Refining an antibody Fv against a bacterial acyl carrier protein

The target, an acyl carrier protein from a Gemmatimonadales bacterium: MGDESRISSRVRQLLAQVLDVPPDSIGPGFSADSTGGWTSLNHLMLVSQLESEFEVVFSNQEIGELTSFTAIIEALGRRLDAGT

The starting Fv: VH: EVQLVESGGGLVQPGGSLRLSCAASGFTVSDALMHWVRQAPGKGLEWVASIYVSKGRTLYADSVKGRFTISADTSKNTAYLQMNSLRAEDTAVYYCARTELGIGRKAGINLDYWGQGTLVTVSS VL: DIQMTQSPSSLSASVGDRVTITCRASQSIITEVAWYQQKPGKAPKLLIYSDTNLQSGVPSRFSGSRSGTDFTLTISSLQPEDFATYYCQQVNVGWLIITFGQGTKVEIK

Predicted structure:
């Protein structure tokens, strides 16, 4: 176990807040397929929160791919590295 | 009370243009998704376009991409559908509808309020 | 390319009958379904959202259910005002791809 990254920690917080689930329930396998309550509206709200928090703008195609904890972290990693 | 009132429908020749308006009251369009859904005579419902008004993010059905543009003017609390290069198969009643946004809700993207519709006829 | 296959396309029923309408995604569904009622010359009306939740003002004889990729609207005891066309609707998680089923016309027998 190592320190959780700032990206990973903030993504977990936003998922927990938007989906109204405990942060501790969000691990590497957490996804729209494995979780009830990941509705289409909550997905849009999550994407909006991610864009505000990380100051990024996702394409419509990317929005459809942000369907798991790990996919979100990977997409943000690519965006923030490109911005550096 | 939430109300949506469409206007701007009419008869237009193939290749022509038309702009539809959806005047909203009882809510602020910047707090919503706005949608256009059409229904050809005797046919089912077909989604046309949506806008996340506060973000300016738009999406279109493949059948209208490149020809139709959805927009909103928050100062007038109104959504629009600019329709260019109209074809006979665009003939339909056009409805506007909304989805109310909110964090922590368990609802999906539902169309909870609809306008009365405005008829667009594309014929020679 | 998510499609909703709605069945039947039409049905005839008598007042008091139990009516069942189904929708199936053409691919794995990861979003929810809403149901709409439309009467001739009128705009559609939301009945059910998020698979099972009754919209305010909708009679309790309407219910929705989900089993895997199969979504069902049930009218437990059909009333005269329920003769209408019904549509299912979903949004793909791929953001705002809104799809309606083909519709089911419920007619008096």
């Amino acid at each position: 176990m190592g320190d959780e990254s700032r990206i990973s920690s903030r993504v977990r917080q936003l998922l927990a807040q938007v989906l109204d689930v405990p942060p501790d329930s969000i691990g590497p396998g957490f996804s729209a397929d494995s979780t009830g309550g990941w509705t289409s509206l909550n997905h849009l709200m999550l994407v909006s929160q991610l864009e505000s928090e990380f100051e990024v703008v996702f394409s419509n195609q990317e929005i459809g791919e942000l369907t798991s904890f790990t996919a979100i972290i990977e997409a943000l990693g690519r965006r923030l590295d490109a911005g550096t | 009370e939430v109300q949506l009132v469409e206007s701007g429908g009419g008869l237009v020749q193939p290749g022509g243009s038309l702009r539809l308006s959806c005047a909203a009251s009882g809510f602020t369009v910047s707090d919503a998704l706005m949608h256009w859904v059409r229904q050809a005579p005797g046919k089912g419902l077909e989604w046309v376009a949506s806008i996340y008004v506060s973000k300016g993010r738009t999406l279109y059905a493949d059948s209208v991409k490149g020809r139709f543009t959805i927009s909103a003017d928050t100062s007038k609390n109104t959504a629009y559908l600019q329709m260019n290069s109209l074809r006979a198969e665009d003939t339909a009643v056009y409805y506007c509808a909304r989805t109310e946004l909110g964090i922590g809700r368990k609802a999906g993207i539902n169309l909870d309020y609809w306008g009365q519709g405005t008829l667009v006829t594309v014929s020679s | 390319d998510i499609q909703m296959t709605q069945s039947p396309s039409s049905l005839s029923a008598s007042v008091g009958d139990r009516v069942t309408i189904t929708c199936r995604a053409s691919q794995s569904i990861i979003t929810e379904v809403a149901w709409y009622q439309q009467k001739p010359g009128k705009a559609p009306k939301l009945l059910i959202y998020s698979d099972t939740n009754l919209q305010s003002g909708v009679p309790s004889r309407f219910s929705g259910s989900r089993s895997g990729t199969d979504f069902t609207l049930t009218i437990s005891s059909l009333q005269p005002e329920d003769f209408a066309t019904y549509y299912c609707q979903q949004v793909n998680v791929g953001w705002l791809i809104i799809t309606f089923g083909q519709g089911t016309k419920v007619e008096i027998k």

The site centers on target residues Thr39 to Glu51, a mostly helical stretch. In the starting design, VH covers the hydrophobic Leu41, Leu44 and Met45, and VH Arg57 forms a salt bridge with Glu51, while VL meets Thr39, Ser40 and His43. Binder residues are marked VH or VL and numbered sequentially along each chain; unmarked residues belong to the target. All structures here are predictions, and each binding outcome is computed from the modelled interface rather than measured.

The first design makes VH I109Y in CDR-H3, where the isoleucine lies against Ser40 and Leu41 and hydrogen-bonds to the Ser40 backbone. It ranks worse than the start. Tyrosine extends to Leu44, but the hydrogen bond disappears, and VH Leu101 leaves Met45. The bulky ring probably shifts the loop, costing more than its extra reach returns.

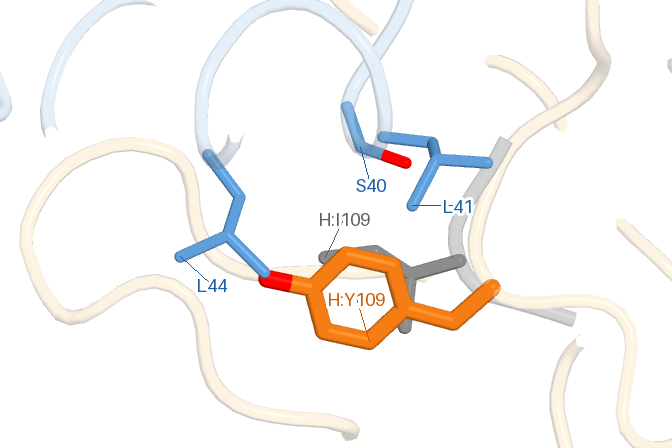
VH I109Y beside Ser40, Leu41 and Leu44, with the old side chain gray, the new one orange and target residues blue. Here and below, any dashes link polar atoms that lie close in one sampled model; the discussion ignores those that don't recur across predictions.

VH R105N changes a CDR-H3 residue whose backbone hydrogen-bonds to Asn42. Predicted affinity is essentially unchanged, and the starting design remains the running best. Asparagine makes the same bond, which suggests that the main chain matters more here than the long, charged side chain.

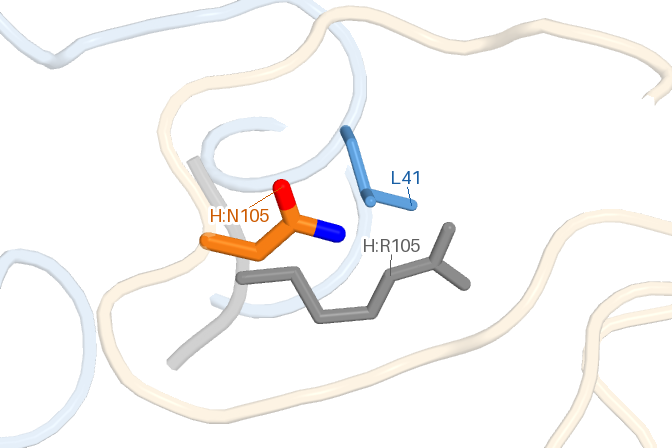
VH R105N near target Leu41.

Further along that loop, VH G108R replaces a glycine that only grazes Thr39, Ser40 and Leu41. Predicted affinity falls sharply. Arginine contacts Thr39, but VH Arg105 loses its bond to Asn42, VH Leu101 leaves Met45 and VH Tyr52 leaves Ser48. Despite some new contacts nearby, the loop seems to need glycine's small size or backbone freedom.

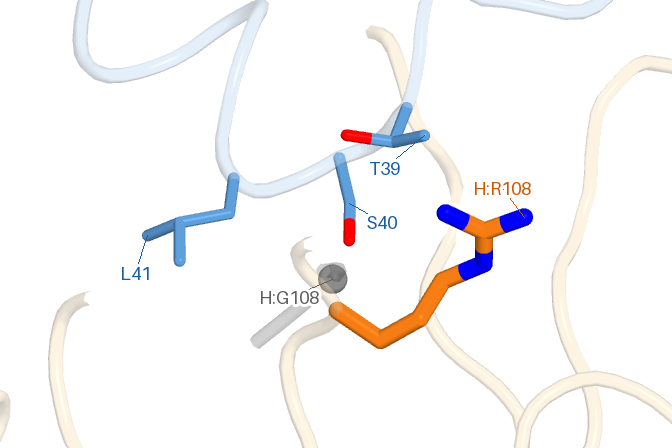
VH G108R with target Thr39, Ser40 and Leu41.

In CDR-L1, VL I30M replaces an isoleucine in faint contact with Asp33 and Trp38. The design scores level with the running best. Methionine settles against Ala32, Asp33 and Thr67, while VH Leu101 loses Met45, so gain and loss may cancel.

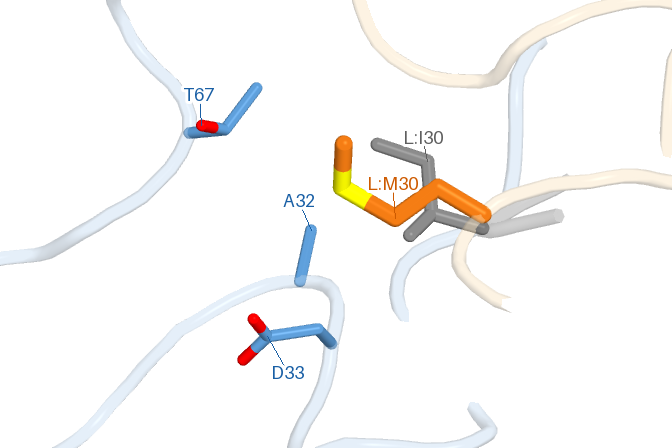
VL I30M with target Ala32, Asp33 and Thr67.

VH G104S adds a small polar side chain to a CDR-H3 glycine that brushes Val18. The ranking hardly moves. Serine finds no lasting partner on the target, and the bond from VH Arg105 to Asn42 drops out without evident cost, so that bond alone is probably not decisive.

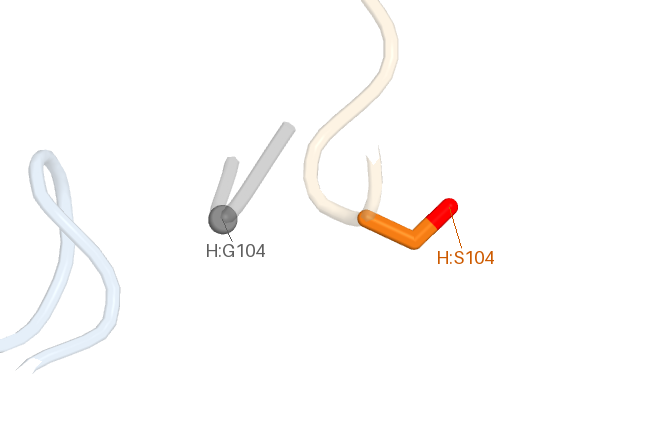
VH G104S, with the old binder laid onto the new pose and no target residue close enough to draw.

In CDR-H2, VH L59M replaces a leucine that just reaches Asn60. This is predicted to boost binding, and the design becomes the running best. Methionine contacts Leu44, and elsewhere VL Ile30 gains Ser40 as VL Glu32 gives up Thr39. A flexible, unbranched side chain may reach the hydrophobic patch more easily, though the small shift across the interface could also contribute.

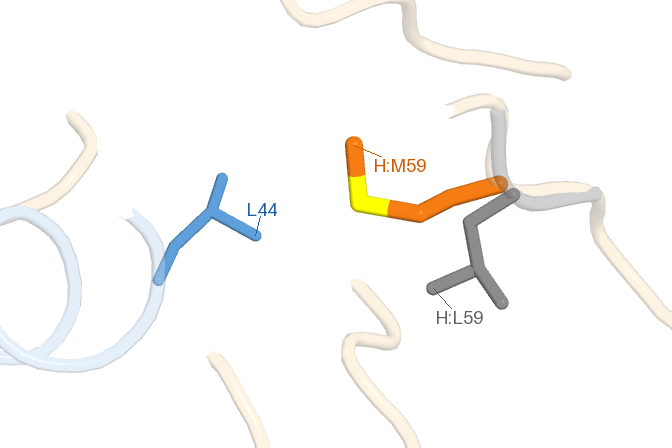
VH L59M beside target Leu44, with the old binder laid onto the new pose.

With VH Met59 carried forward, VL L96Y replaces a CDR-L3 leucine resting against Leu44 and Ile63. Predicted affinity rises, making this the running best. Tyrosine keeps those partners, lies against His43 and hydrogen-bonds to its side chain and backbone, while VH Met59 loses contact with Leu44. The broad aromatic side chain probably fills the space among these target residues better than leucine does.

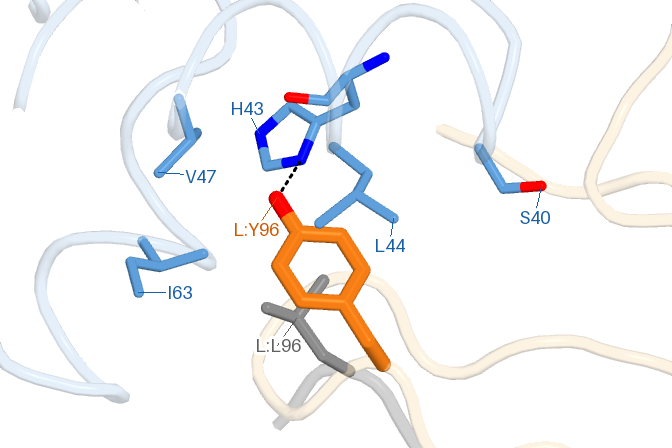
VL L96Y among target Ser40, His43, Leu44, Val47 and Ile63.

On that background, VH L33T replaces a CDR-H1 leucine that now touches both Leu41 and Leu44. The design scores below the running best. Threonine retains only a glancing contact with Leu44. Shorter and more polar, it likely leaves these greasy target side chains poorly covered.

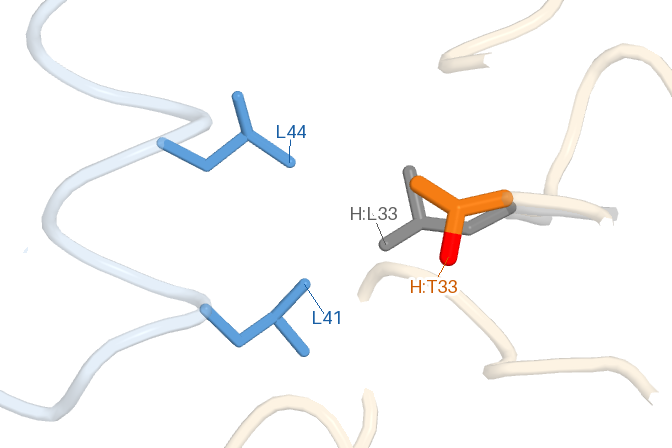
VH L33T with target Leu41 and Leu44.

VH Y52L exchanges the CDR-H2 tyrosine that spans Leu44, Met45 and Ser48. Predicted affinity is lower. Leucine keeps only Leu44; VH Leu33 and VH Leu101 also lose Leu41, and VH Ile109 loses Leu44. The ring appears both to cover the helix and to support the surrounding cluster, which hydrophobicity alone does not achieve.

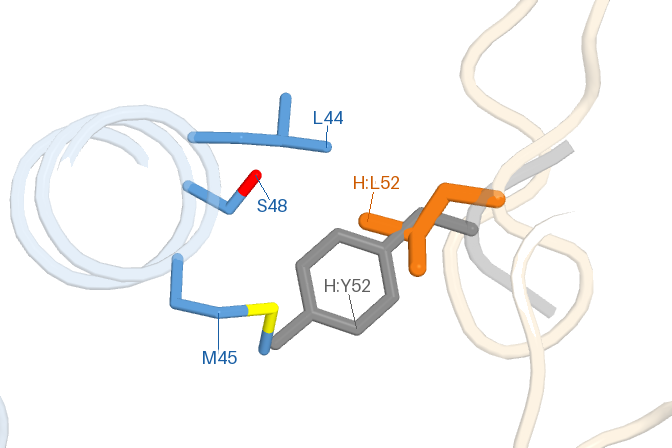
VH Y52L with target Leu44, Met45 and Ser48.

VL E32D shortens a CDR-L1 glutamate that sits against Ser40 and hydrogen-bonds to its side chain and backbone. It ranks about the same as the running best. Aspartate is less snug but preserves the bonds, suggesting that the carboxylate matters more than the length of its stalk.

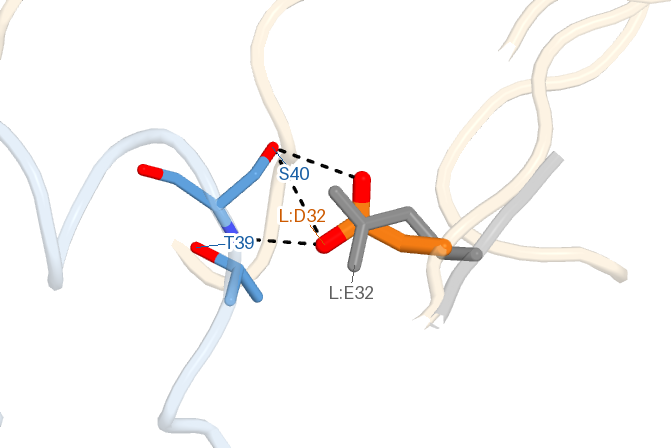
VL E32D with target Thr39 and Ser40.

At the base of CDR-H3, VH T99D replaces a threonine in contact with Leu41. The design ranks far worse. The complex cannot be modelled reliably, so there are no new contacts to interpret. A charge beside a hydrophobic patch could be costly, as could losing whatever threonine contributes to the loop's shape.

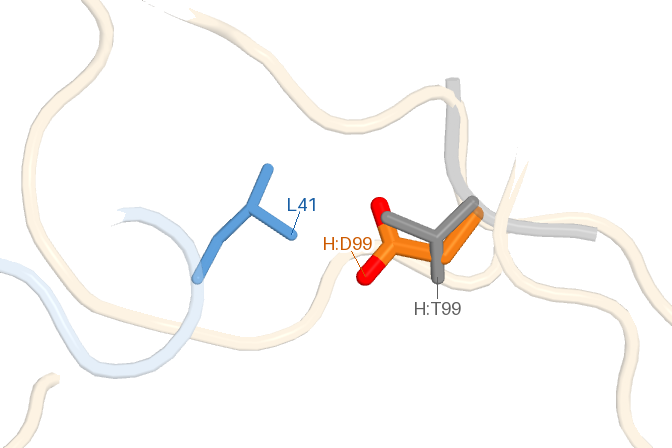
VH T99D near target Leu41, with the variant laid onto the earlier design's pose.

VH I103L swaps isomers at a CDR-H3 position that lightly touches Gln17. Predicted affinity holds steady, and the replacement is not kept. Leucine meets Val18, and VH Gly104 gains a backbone-to-backbone hydrogen bond with that residue. These contacts at the edge of the site apparently add little.

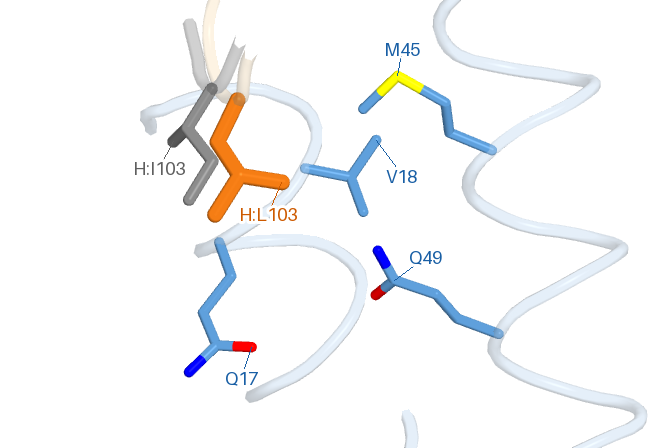
VH I103L with target Gln17, Val18, Met45 and Gln49.

VL Y96F removes the hydroxyl from the tyrosine that hydrogen-bonds to His43 and lies against His43, Leu44 and Ile63. The design scores on a par with the running best, which keeps its tyrosine. Phenylalanine loses the bonds yet touches the same residues. The earlier gain over leucine therefore seems to come mainly from the ring.

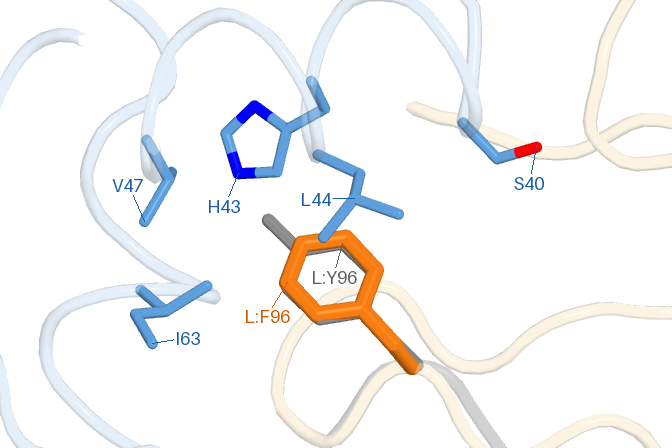
VL Y96F among target Ser40, His43, Leu44, Val47 and Ile63.

VH T99V returns to the threonine beside Leu41, trading its hydroxyl for a methyl group. This is predicted to diminish binding greatly. Valine still touches Leu41, but VH Leu33 and VH Leu101 lose it, and VH Tyr52 loses Met45. Since both aspartate and the similarly shaped valine fare badly, threonine's hydroxyl may help organize the binder around this patch. That is an inference, as no hydrogen bond from it to the target is seen.

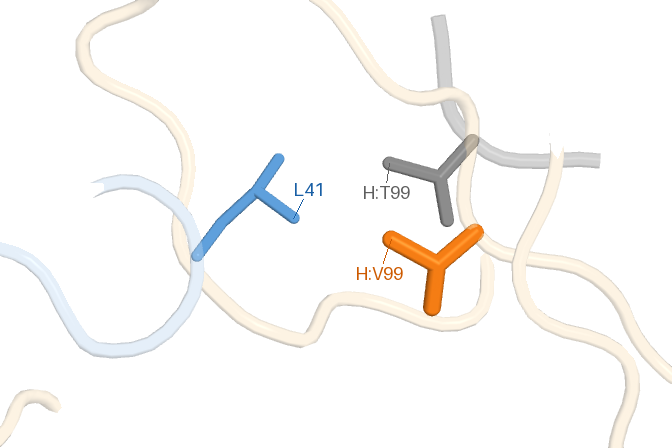
VH T99V beside target Leu41.

VL I29V trims a CDR-L1 isoleucine that now contacts Ala32, Asp33 and Thr67. Predicted affinity stays about the same. Valine retains only Thr67, and VH Lys106 loses its hydrogen bond to the Leu19 backbone. These outlying contacts appear to carry little weight.

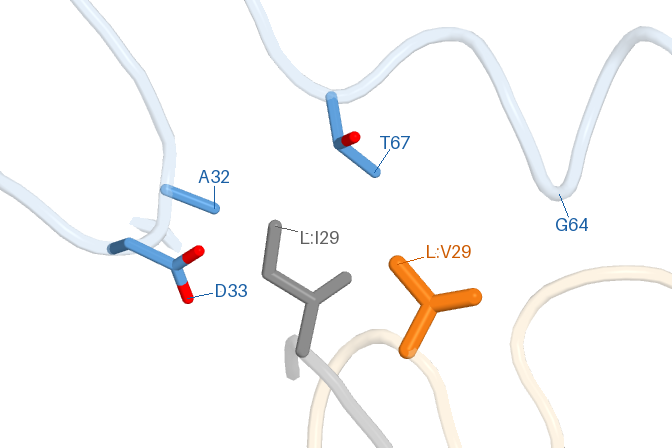
VL I29V with target Ala32, Asp33, Gly64 and Thr67.

VL E32R reverses the charge of the glutamate that hydrogen-bonds to Ser40. The design scores far below the running best. Arginine abandons Ser40, touching Thr39 and bonding to the Gly36 backbone instead; VL Ile30 also loses Ser40, and VH Ile109 loses Leu44. With aspartate tolerated, the likely explanation is that Ser40 wants a hydrogen-bond acceptor, a role arginine's side chain cannot fill.

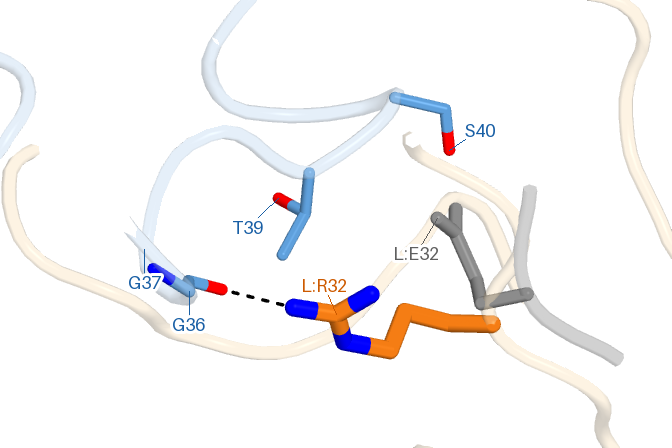
VL E32R with target Gly36, Gly37, Thr39 and Ser40.

The best design overall carries VH L59M and VL L96Y. It ranks better than the start, and its interface is modelled with confidence.

Its sequence: VH: EVQLVESGGGLVQPGGSLRLSCAASGFTVSDALMHWVRQAPGKGLEWVASIYVSKGRTMYADSVKGRFTISADTSKNTAYLQMNSLRAEDTAVYYCARTELGIGRKAGINLDYWGQGTLVTVSS VL: DIQMTQSPSSLSASVGDRVTITCRASQSIITEVAWYQQKPGKAPKLLIYSDTNLQSGVPSRFSGSRSGTDFTLTISSLQPEDFATYYCQQVNVGWYIITFGQGTKVEIK

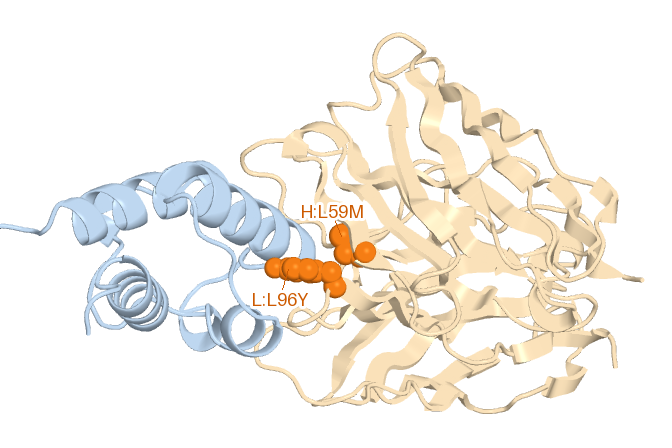
The final complex, with the target pale blue, the binder pale orange and side chains that differ from the start as orange spheres.

The predictions favor a binder that covers the target's Leu41, Leu44 and Met45 closely and offers Ser40 a carboxylate. Over the hydrophobic patch, they prefer leucine at VH 33, tyrosine at VH 52, isoleucine at VH 109 and, especially, threonine at VH 99. Methionine is favored over leucine at VH 59, although its contact with Leu44 does not persist in the final model. Against His43, Leu44 and Ile63, VL 96 does best with an aromatic ring, whether tyrosine or phenylalanine, and at VL 32 either glutamate or aspartate serves Ser40.

The changes predicted to do the most harm are arginine at VL 32 or in place of VH Gly108, and aspartate or valine at VH 99. The smaller side chains tried at VH 33 and VH 52, and the larger one at VH 109, are also disfavored. VH 103 to 105, VL 29 and VL 30 tolerate the replacements tried, but new contacts there bring no predicted gain.